# Mutations in a minibinder against a helical face of profilin-3

The surface covered by the binder lay on profilin-3 from Chromadorea and was formed mainly by two helices, one near each end of the chain. It combined a small hydrophobic patch with polar and charged neighbours.

Target sequence: MSWSDIINNNLIGSGNVSKAAILGFDGAVWAKSDNFNISVEEAVAAGKAFTSLDALLGTGLRLEGQKFLVLNADNDRIIGKQGGSGFFIYKTIQAVIISIYEKGLQPEMCSKTTGALADYFRSIKY

Starting 69-residue minibinder: SLEAKAERLLELAKSAKSKKDKKEYAAQFLSTMIDIGKELIAQGKEEEGYEYYKKGFSTNAEYVSEFNQ

Computed backbone of the complex, before any changes:
């Protein structure tokens, strides 16, 4: 199963996630949903986000040209919001998994799905 | 039980007549499998919990692929 299959079937296909990406810690895009227009600079910042958690709480994080306020950040996940949309970024051993929920989807369900996938990645050393 | 709920959701997904309903039941199945896995992990049964995650994700992915074929 490819990284793109995981994005499309397990994240988007869950019905709880509007957009998603899997990035290496250097910001390399392993896969993303076609509708997630993350830039190279945004991918680098997101991939390295766990190295500077305190700074993110002050600066926020930009995704698709939109600034999200970082509401919470710890070594396992980062939570952000912009209007009726929000993001979760979960760290694994080798990657970060980004999920976006938009108006009409439940943030808790987006987080639950993304977190479980990240936990599964860690259990198989990713 | 959550396990009984998961089994019923998978049966509903198989029997549903529309692709939309099949996808919705399959998504609920995955969510229920994640709930089971989380409870097991909270009890310290991590390997069992991860197996529920694995089965939930792989079954949902396979089932979603059947709708797109």
């Amino acid at each position: 199963m490819s990284w793109s299959d995981i994005i499309n079937n397990n994240l988007i296909g869950s019905g709880n996630v509007s957009k998603a990406a899997i990035l290496g810690f250097d910001g390399a895009v392993w896969a993303k949903s076609d509708n997630f227009n993350i830039s190279v600079e945004e991918a680098v910042a997101a991939g390295k986000a766990f190295t500077s958690l305190d700074a993110l709480l002050g600066t926020g994080l930009r995704l698709e040209g939109q600034k999200f306020l970082v509401l919470n950040a710890d070594n396992d996940r980062i939570i952000g919001k912009q209007g009726g949309s929000g993001f979760f970024i979960y760290k694994t051993i080798q990657a970060v998994i980004i999920s976006i929920y938009e108006k009409g989807l439940q943030p808790e369900m987006c987080s639950k799905t993304t977190g479980a996938l990240a936990d599964y990645f860690r259990s198989i050393k990713y | 039980s959550l396990e009984a709920k998961a089994e019923r959701l998978l049966e509903l997904a198989k029997s549903a007549k529309s692709k939309k309903d099949k996808k919705e039941y399959a998504a609920q199945f995955l969510s229920t499998m994640i709930d089971i896995g989380k409870e097991l992990i909270a009890q310290g049964k991590e390997e069992e919990g991860y197996e529920y995650y694995k089965k939930g994700f792989s079954t949902n992915a396979e089932y979603v692929s059947e709708f797109n074929q």

All structures were computed models, and the binding outcomes were predicted from them rather than measured.

On the starting binder's second helix, Ser31, Ile34, Asp35 and Lys38 surrounded target Lys112. On its third, Tyr50, Tyr53 and Lys54 lay along the target's C-terminal helix, Phe57 rested against target Asn10, Ala116 and Leu117, and Asn60 and Ala61 met target Asn9. Every mutation was made in the binder, and each mutant was built on, and compared with, the running best.

## The second helix and its third-helix neighbours

Introducing lysine in place of Glu24 and arginine in place of Ala27 was predicted to raise binding greatly. Ala27 had only grazed target Gly13 and Ser14, whereas arginine hydrogen-bonded to the Gly13 backbone and lay against Ser14 and Gly15. Binder Leu30 and Asn60 also engaged this segment, although Phe57 lost its backbone hydrogen bond to target Asn10. Carbonyls exposed at a helix end suit a long donor such as arginine, making it the likelier contributor, since Lys24 made no lasting contact. The mutations were not tested separately, and both were carried forward.

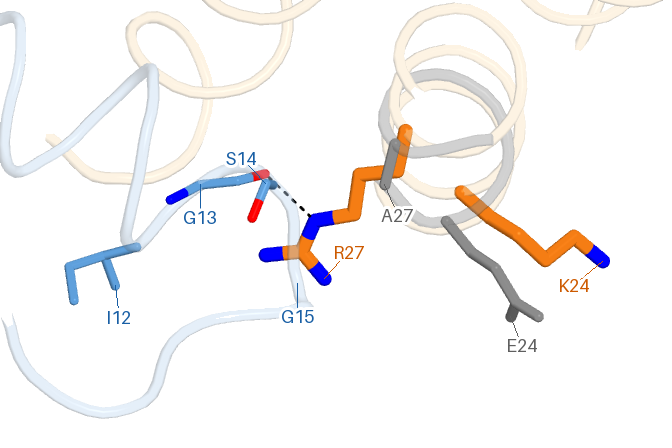
Arginine in place of Ala27 and lysine in place of Glu24, with target Ile12 to Gly15; old side chains are gray, new ones orange and target residues blue. Dashes in these pictures mark polar contacts in a single prediction; a bond that most other predictions lack is treated as absent in the text.

The modelled complex suggested that glutamate in place of Ser31 and threonine in place of Asp35 loosened binding markedly. Both original residues had engaged target Lys112. Glu31 turned instead to target Asn16 and Met109, while Thr35 offered the lysine a hydrogen bond where there had been a salt bridge. Losing that charge pairing may have been costly.

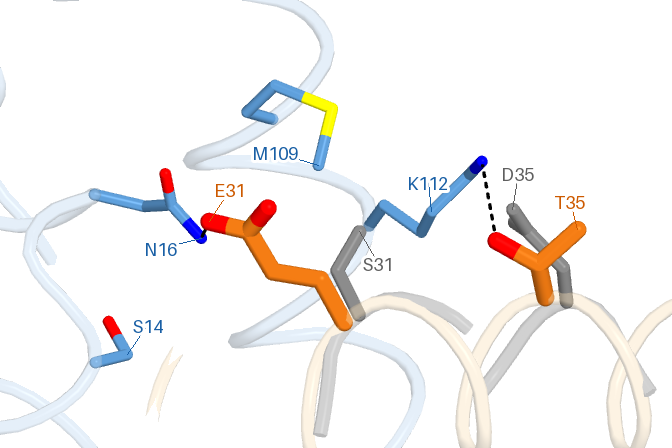
Glutamate in place of Ser31 and threonine in place of Asp35, with target Asn16, Met109 and Lys112.

With tyrosine in place of Arg27 and valine in place of Leu30, the predicted interface was plausibly far less stable. Arg27 and Leu30 had both covered target Ser14, and the mutant could not be placed reliably. A rigid ring and a shorter, branched side chain may have fitted this edge poorly.

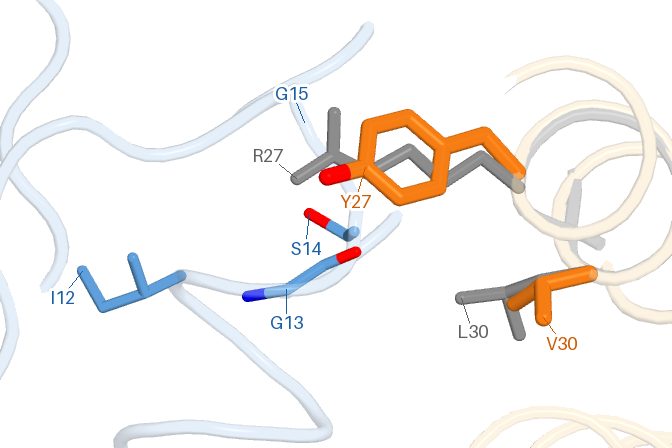
Tyrosine in place of Arg27 and valine in place of Leu30, overlaid on the earlier pose beside target Ile12 to Gly15.

Alanine in place of Ser31 with leucine in place of Phe57 seemed to diminish predicted affinity sharply. No dependable arrangement emerged. Alanine lacks the hydroxyl that had bonded to target Lys112, and leucine offers less surface than the ring that had covered target Asn10, Ala116 and Leu117, so either loss could have mattered.

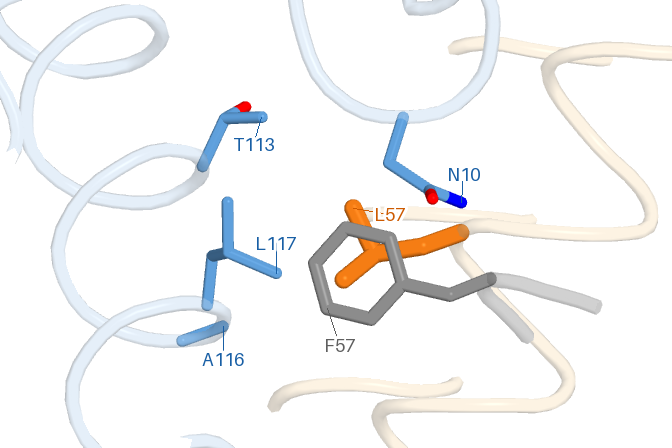
Leucine in place of Phe57, with target Asn10, Thr113, Ala116 and Leu117.

The mutant with lysine in place of Arg27 and valine in place of Ala61 was expected to lose much affinity. Its position on the target was uncertain. Lysine preserves the charge but not arginine's flat array of hydrogen-bond donors, and valine may have crowded target Asn9, against which Ala61 had rested.

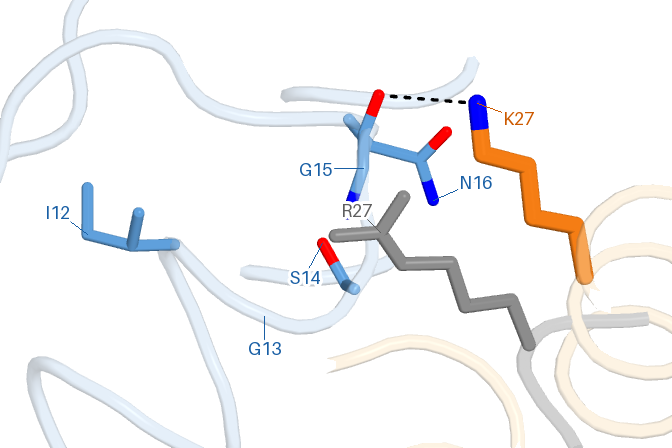
Lysine in place of Arg27, with target Ile12 to Asn16.

Introducing lysine in place of Arg27 and tyrosine in place of Ile34 was predicted to lower binding greatly. The model again gave no trustworthy placement. Besides the loss of arginine at target Gly13, a bulky ring may not have fitted where Ile34 had nestled against target Lys112 and Ala116.

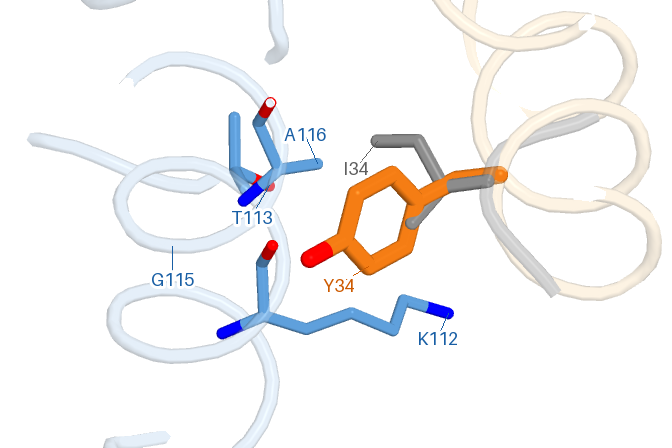
Tyrosine in place of Ile34, overlaid on the earlier pose beside target Lys112, Thr113 and Ala116.

Modelling suggested that serine in place of Arg27 and methionine in place of Tyr53 loosened binding considerably. Serine bonded to the backbone of target Ser14 but gave up arginine's contacts with Gly13 and Gly15. Methionine still touched target Ala116, and binder Ser31 and Phe57 gained backbone hydrogen bonds. These gains apparently could not offset the reduced coverage at position 27, the missing ring at 53, or both.

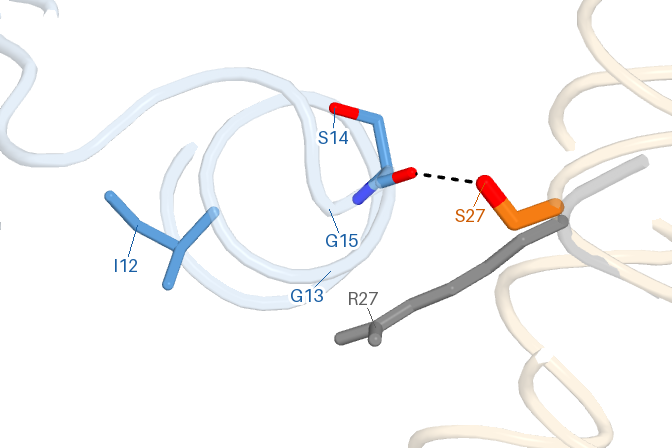
Serine in place of Arg27, with target Ile12 to Gly15.

## Positions outside the contact surface

With glutamate in place of Lys5 and methionine in place of Ser58, the computed interface was plausibly more stable. Neither position touched the target steadily before or after, so the contacts did not explain the result. Glutamate near a helix's N-terminus and methionine within a helix both generally favor helical structure, which may have helped indirectly. This mutant became the running best.

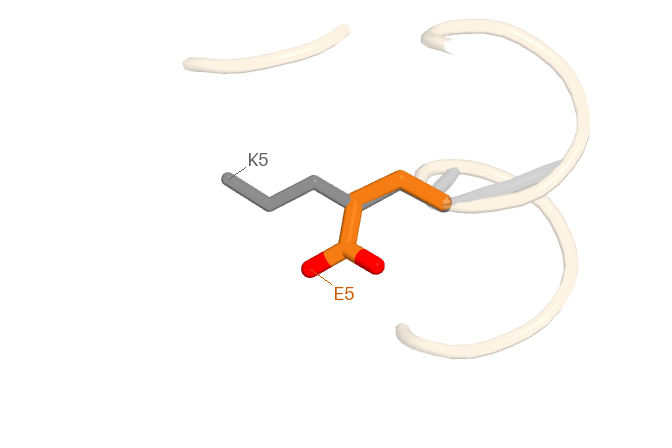
Glutamate in place of Lys5, with no target residue near enough to be drawn.

## The third helix and the hydrophobic patch

Threonine in place of Tyr50 with histidine in place of Val64 seemed to diminish modelled affinity greatly. Threonine retained tyrosine's contact with target Ser123 but not with Asp119. Histidine lay against target Asn9 and Gly13, as valine had, and added a hydrogen bond to the Gly13 backbone, while binder Asn60 gained one to the target Asn9 backbone. These modest changes did not clearly account for so large a decline.

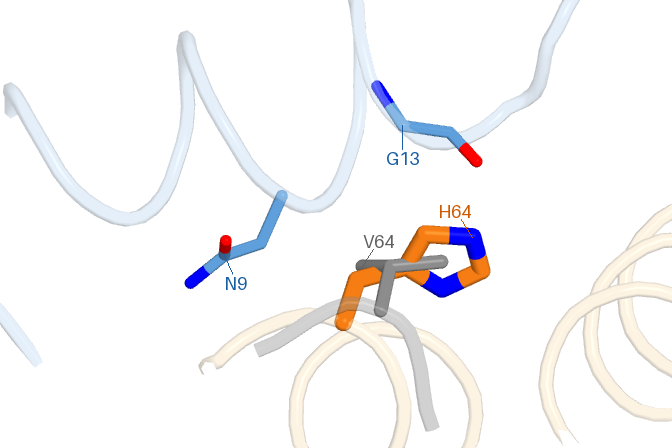
Histidine in place of Val64, with target Asn9 and Gly13.

The mutant with histidine in place of Phe57 and arginine in place of Val64 was predicted to lose substantial affinity. Its contacts could not be assigned with confidence. A polar imidazole probably suited target Ala116 and Leu117 less than a phenyl ring did, and arginine may have been too large for valine's place beside target Asn9 and Gly13.

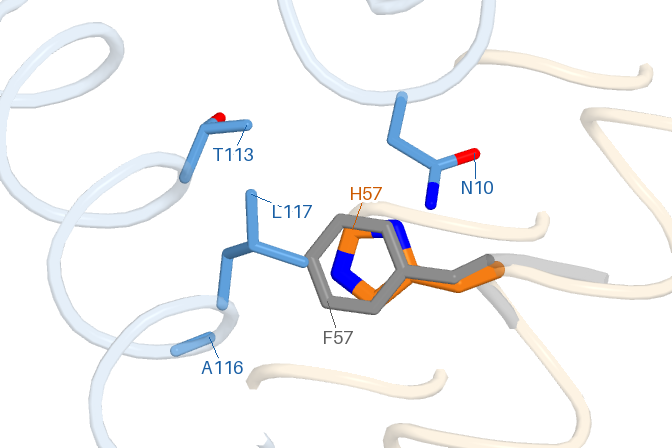
Histidine in place of Phe57, overlaid on the earlier pose beside target Asn10, Ala116 and Leu117.

Introducing threonine in place of Arg27 and tryptophan in place of Ser31, on the adjacent second helix, was expected to lower binding sharply. The binder found no well-defined position. Threonine lacks the reach with which arginine had spanned target Gly13 to Gly15, and tryptophan may have been too bulky where serine had bonded to target Lys112.

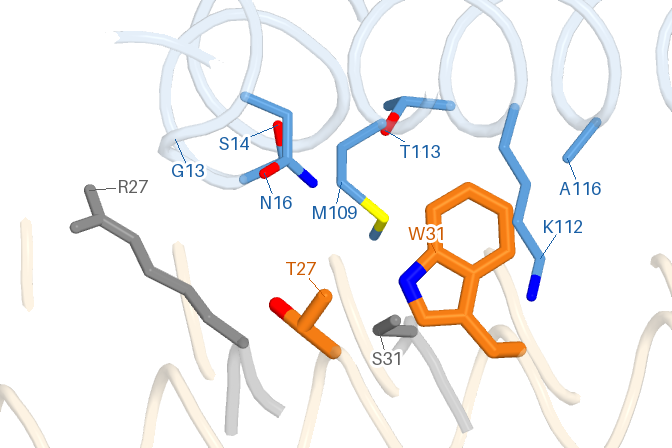
Threonine in place of Arg27 and tryptophan in place of Ser31, with target Gly13, Ser14, Met109 and Lys112.

The model suggested that valine in place of Phe57 and lysine in place of Val64 loosened binding severely. The geometry of the complex remained unresolved. Valine, although hydrophobic, was probably too short to bridge the two target helices as Phe57 had, and lysine brought a charge to a small nonpolar contact with target Asn9 and Gly13.

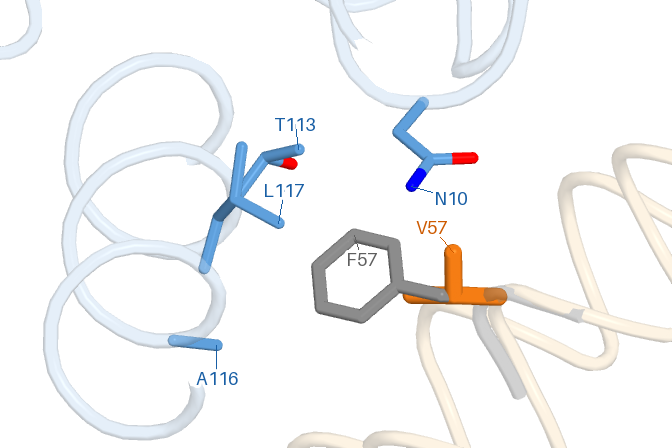
Valine in place of Phe57, overlaid on the earlier pose beside target Asn10, Ala116 and Leu117.

## The polar rim and the adjoining core

With histidine in place of Arg27 and phenylalanine in place of Tyr50, the modelled interface was plausibly much less stable. Histidine preserved the backbone bond to target Gly13 and the contact with Ser14 but did not reach Gly15, and binder Val64 lost touch with target Asn9. Phenylalanine kept tyrosine's contacts with target Asp119 and Ser123. The Gly13 bond alone thus appeared insufficient, although the missing tyrosine hydroxyl could also have mattered.

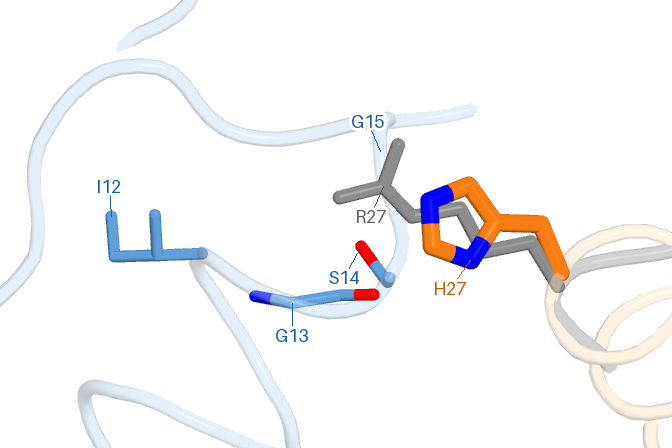
Histidine in place of Arg27, with target Ile12 to Gly15.

Glutamate in place of Asp35 with tryptophan in place of Tyr53 seemed to diminish computed affinity markedly. No reliable complex was obtained. Both mutations kept the general chemistry while enlarging the side chain, which may have disturbed the salt bridge to target Lys112 or the fit against target Ala116.

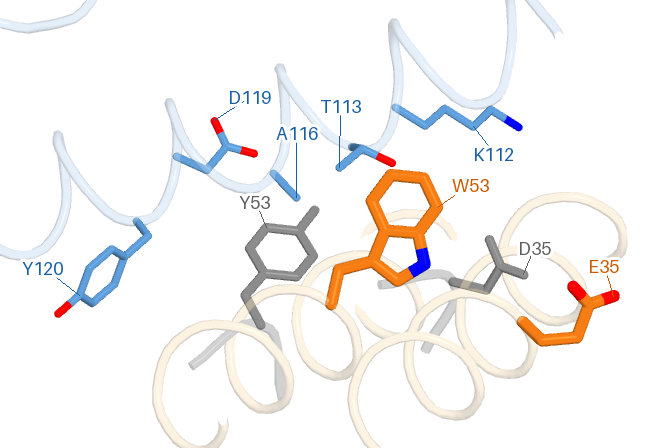
Tryptophan in place of Tyr53 and glutamate in place of Asp35, with target Lys112, Ala116, Asp119 and Tyr120.

The mutant with glutamate in place of Lys38 and asparagine in place of Val64 was predicted to lose much affinity. Glutamate settled against target Lys112, which Lys38 had only brushed, but formed no salt bridge, and binder Ser31 lost its bond to that residue. Asparagine retained only faint contact with target Asn9 and Gly13, and binder Ala61 also parted from Asn9. These losses may have outweighed any benefit from the charge reversal.

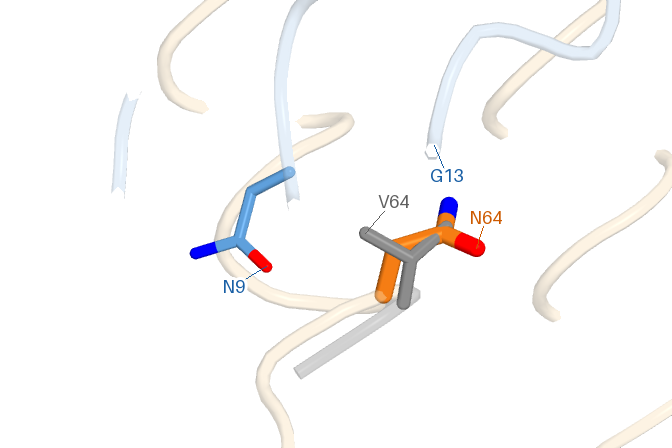
Asparagine in place of Val64, with target Asn9 and Gly13.

Introducing serine in place of Arg27 and leucine in place of Phe57 was predicted to lower binding greatly. The binder's placement was too uncertain to describe. Both side chains became smaller, probably thinning the coverage of target Gly13 to Gly15 and of the hydrophobic patch at once.

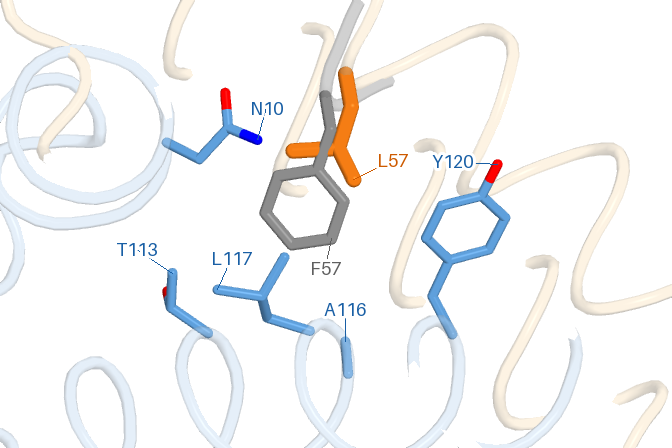
Leucine in place of Phe57, overlaid on the earlier pose beside target Asn10, Ala116, Leu117 and Tyr120.

The modelled complex suggested that asparagine in place of Ser31 and asparagine in place of Tyr50 tightened binding. Asn31 exchanged serine's hydrogen bond to target Lys112 for one to Asn16 and lay against Met109. Asn50 gave up target Asp119, kept Ser123 and bonded to the Tyr120 backbone. Binder Ile34 and Phe57 both gained contact with target Thr113, suggesting a closer fit at the centre. Glu31 had reached the same partners as Asn31 in a much poorer mutant, so the neutral amide, the retained Asp35 or the change at position 50 may have made the difference. Both mutations were kept.

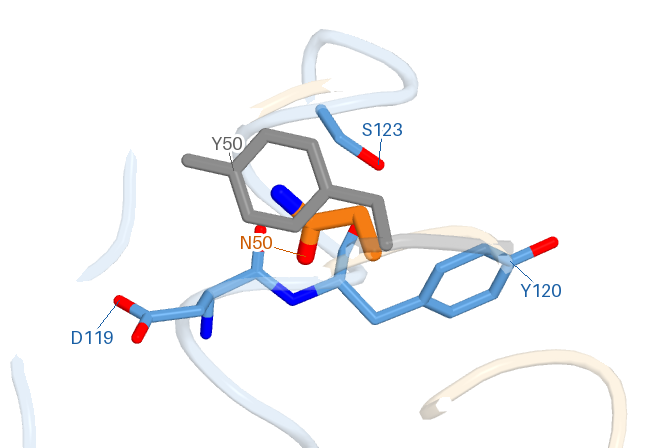
Asparagine in place of Tyr50, with target Asp119, Tyr120 and Ser123.

## The whole interface

The best design overall carried glutamate in place of Lys5, lysine in place of Glu24, arginine in place of Ala27, asparagine in place of both Ser31 and Tyr50, and methionine in place of Ser58. It was predicted to bind far better than the starting design, and its interface was modelled with confidence.

Final sequence: SLEAEAERLLELAKSAKSKKDKKKYARQFLNTMIDIGKELIAQGKEEEGNEYYKKGFMTNAEYVSEFNQ

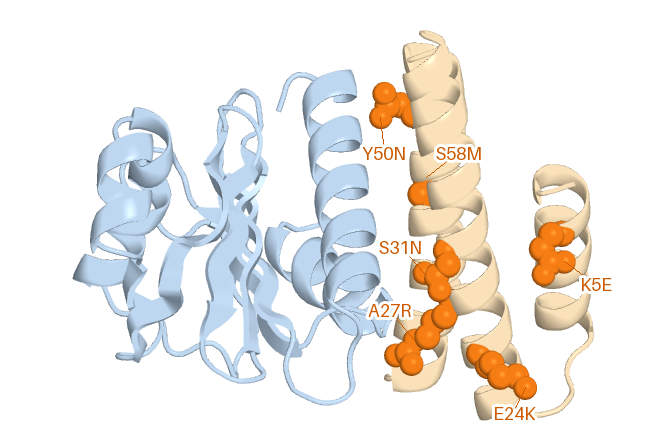
The final complex, with the target pale blue, the binder pale orange and side chains that differ from the start as orange spheres.

Because mutations always came in pairs, preferences at single positions remained inferences. At the centre, the predictions favored hydrophobic side chains of closely matched size: binder Phe57 across target Asn10, Thr113, Ala116 and Leu117, flanked by binder Ile34 and Tyr53. Beside them, binder Asp35 supplied a short acidic partner for target Lys112, and binder Lys54 lay on target Tyr120.

Around target Gly13 to Gly15, the predictions favored a long hydrogen-bond donor, binder Arg27, supported by Asn60 and the nonpolar Leu30 and Val64. At binder positions 31 and 50, they favored a pair of compact, neutral amides bonding to target Asn16 and the Tyr120 backbone.

In the combinations tried, the predictions disfavored replacing binder Arg27, even with lysine, or Asp35, even with glutamate. They also disfavored smaller or more polar residues at binder position 57, polar or charged residues at 64, and added aromatic bulk at 31, 34 or 53.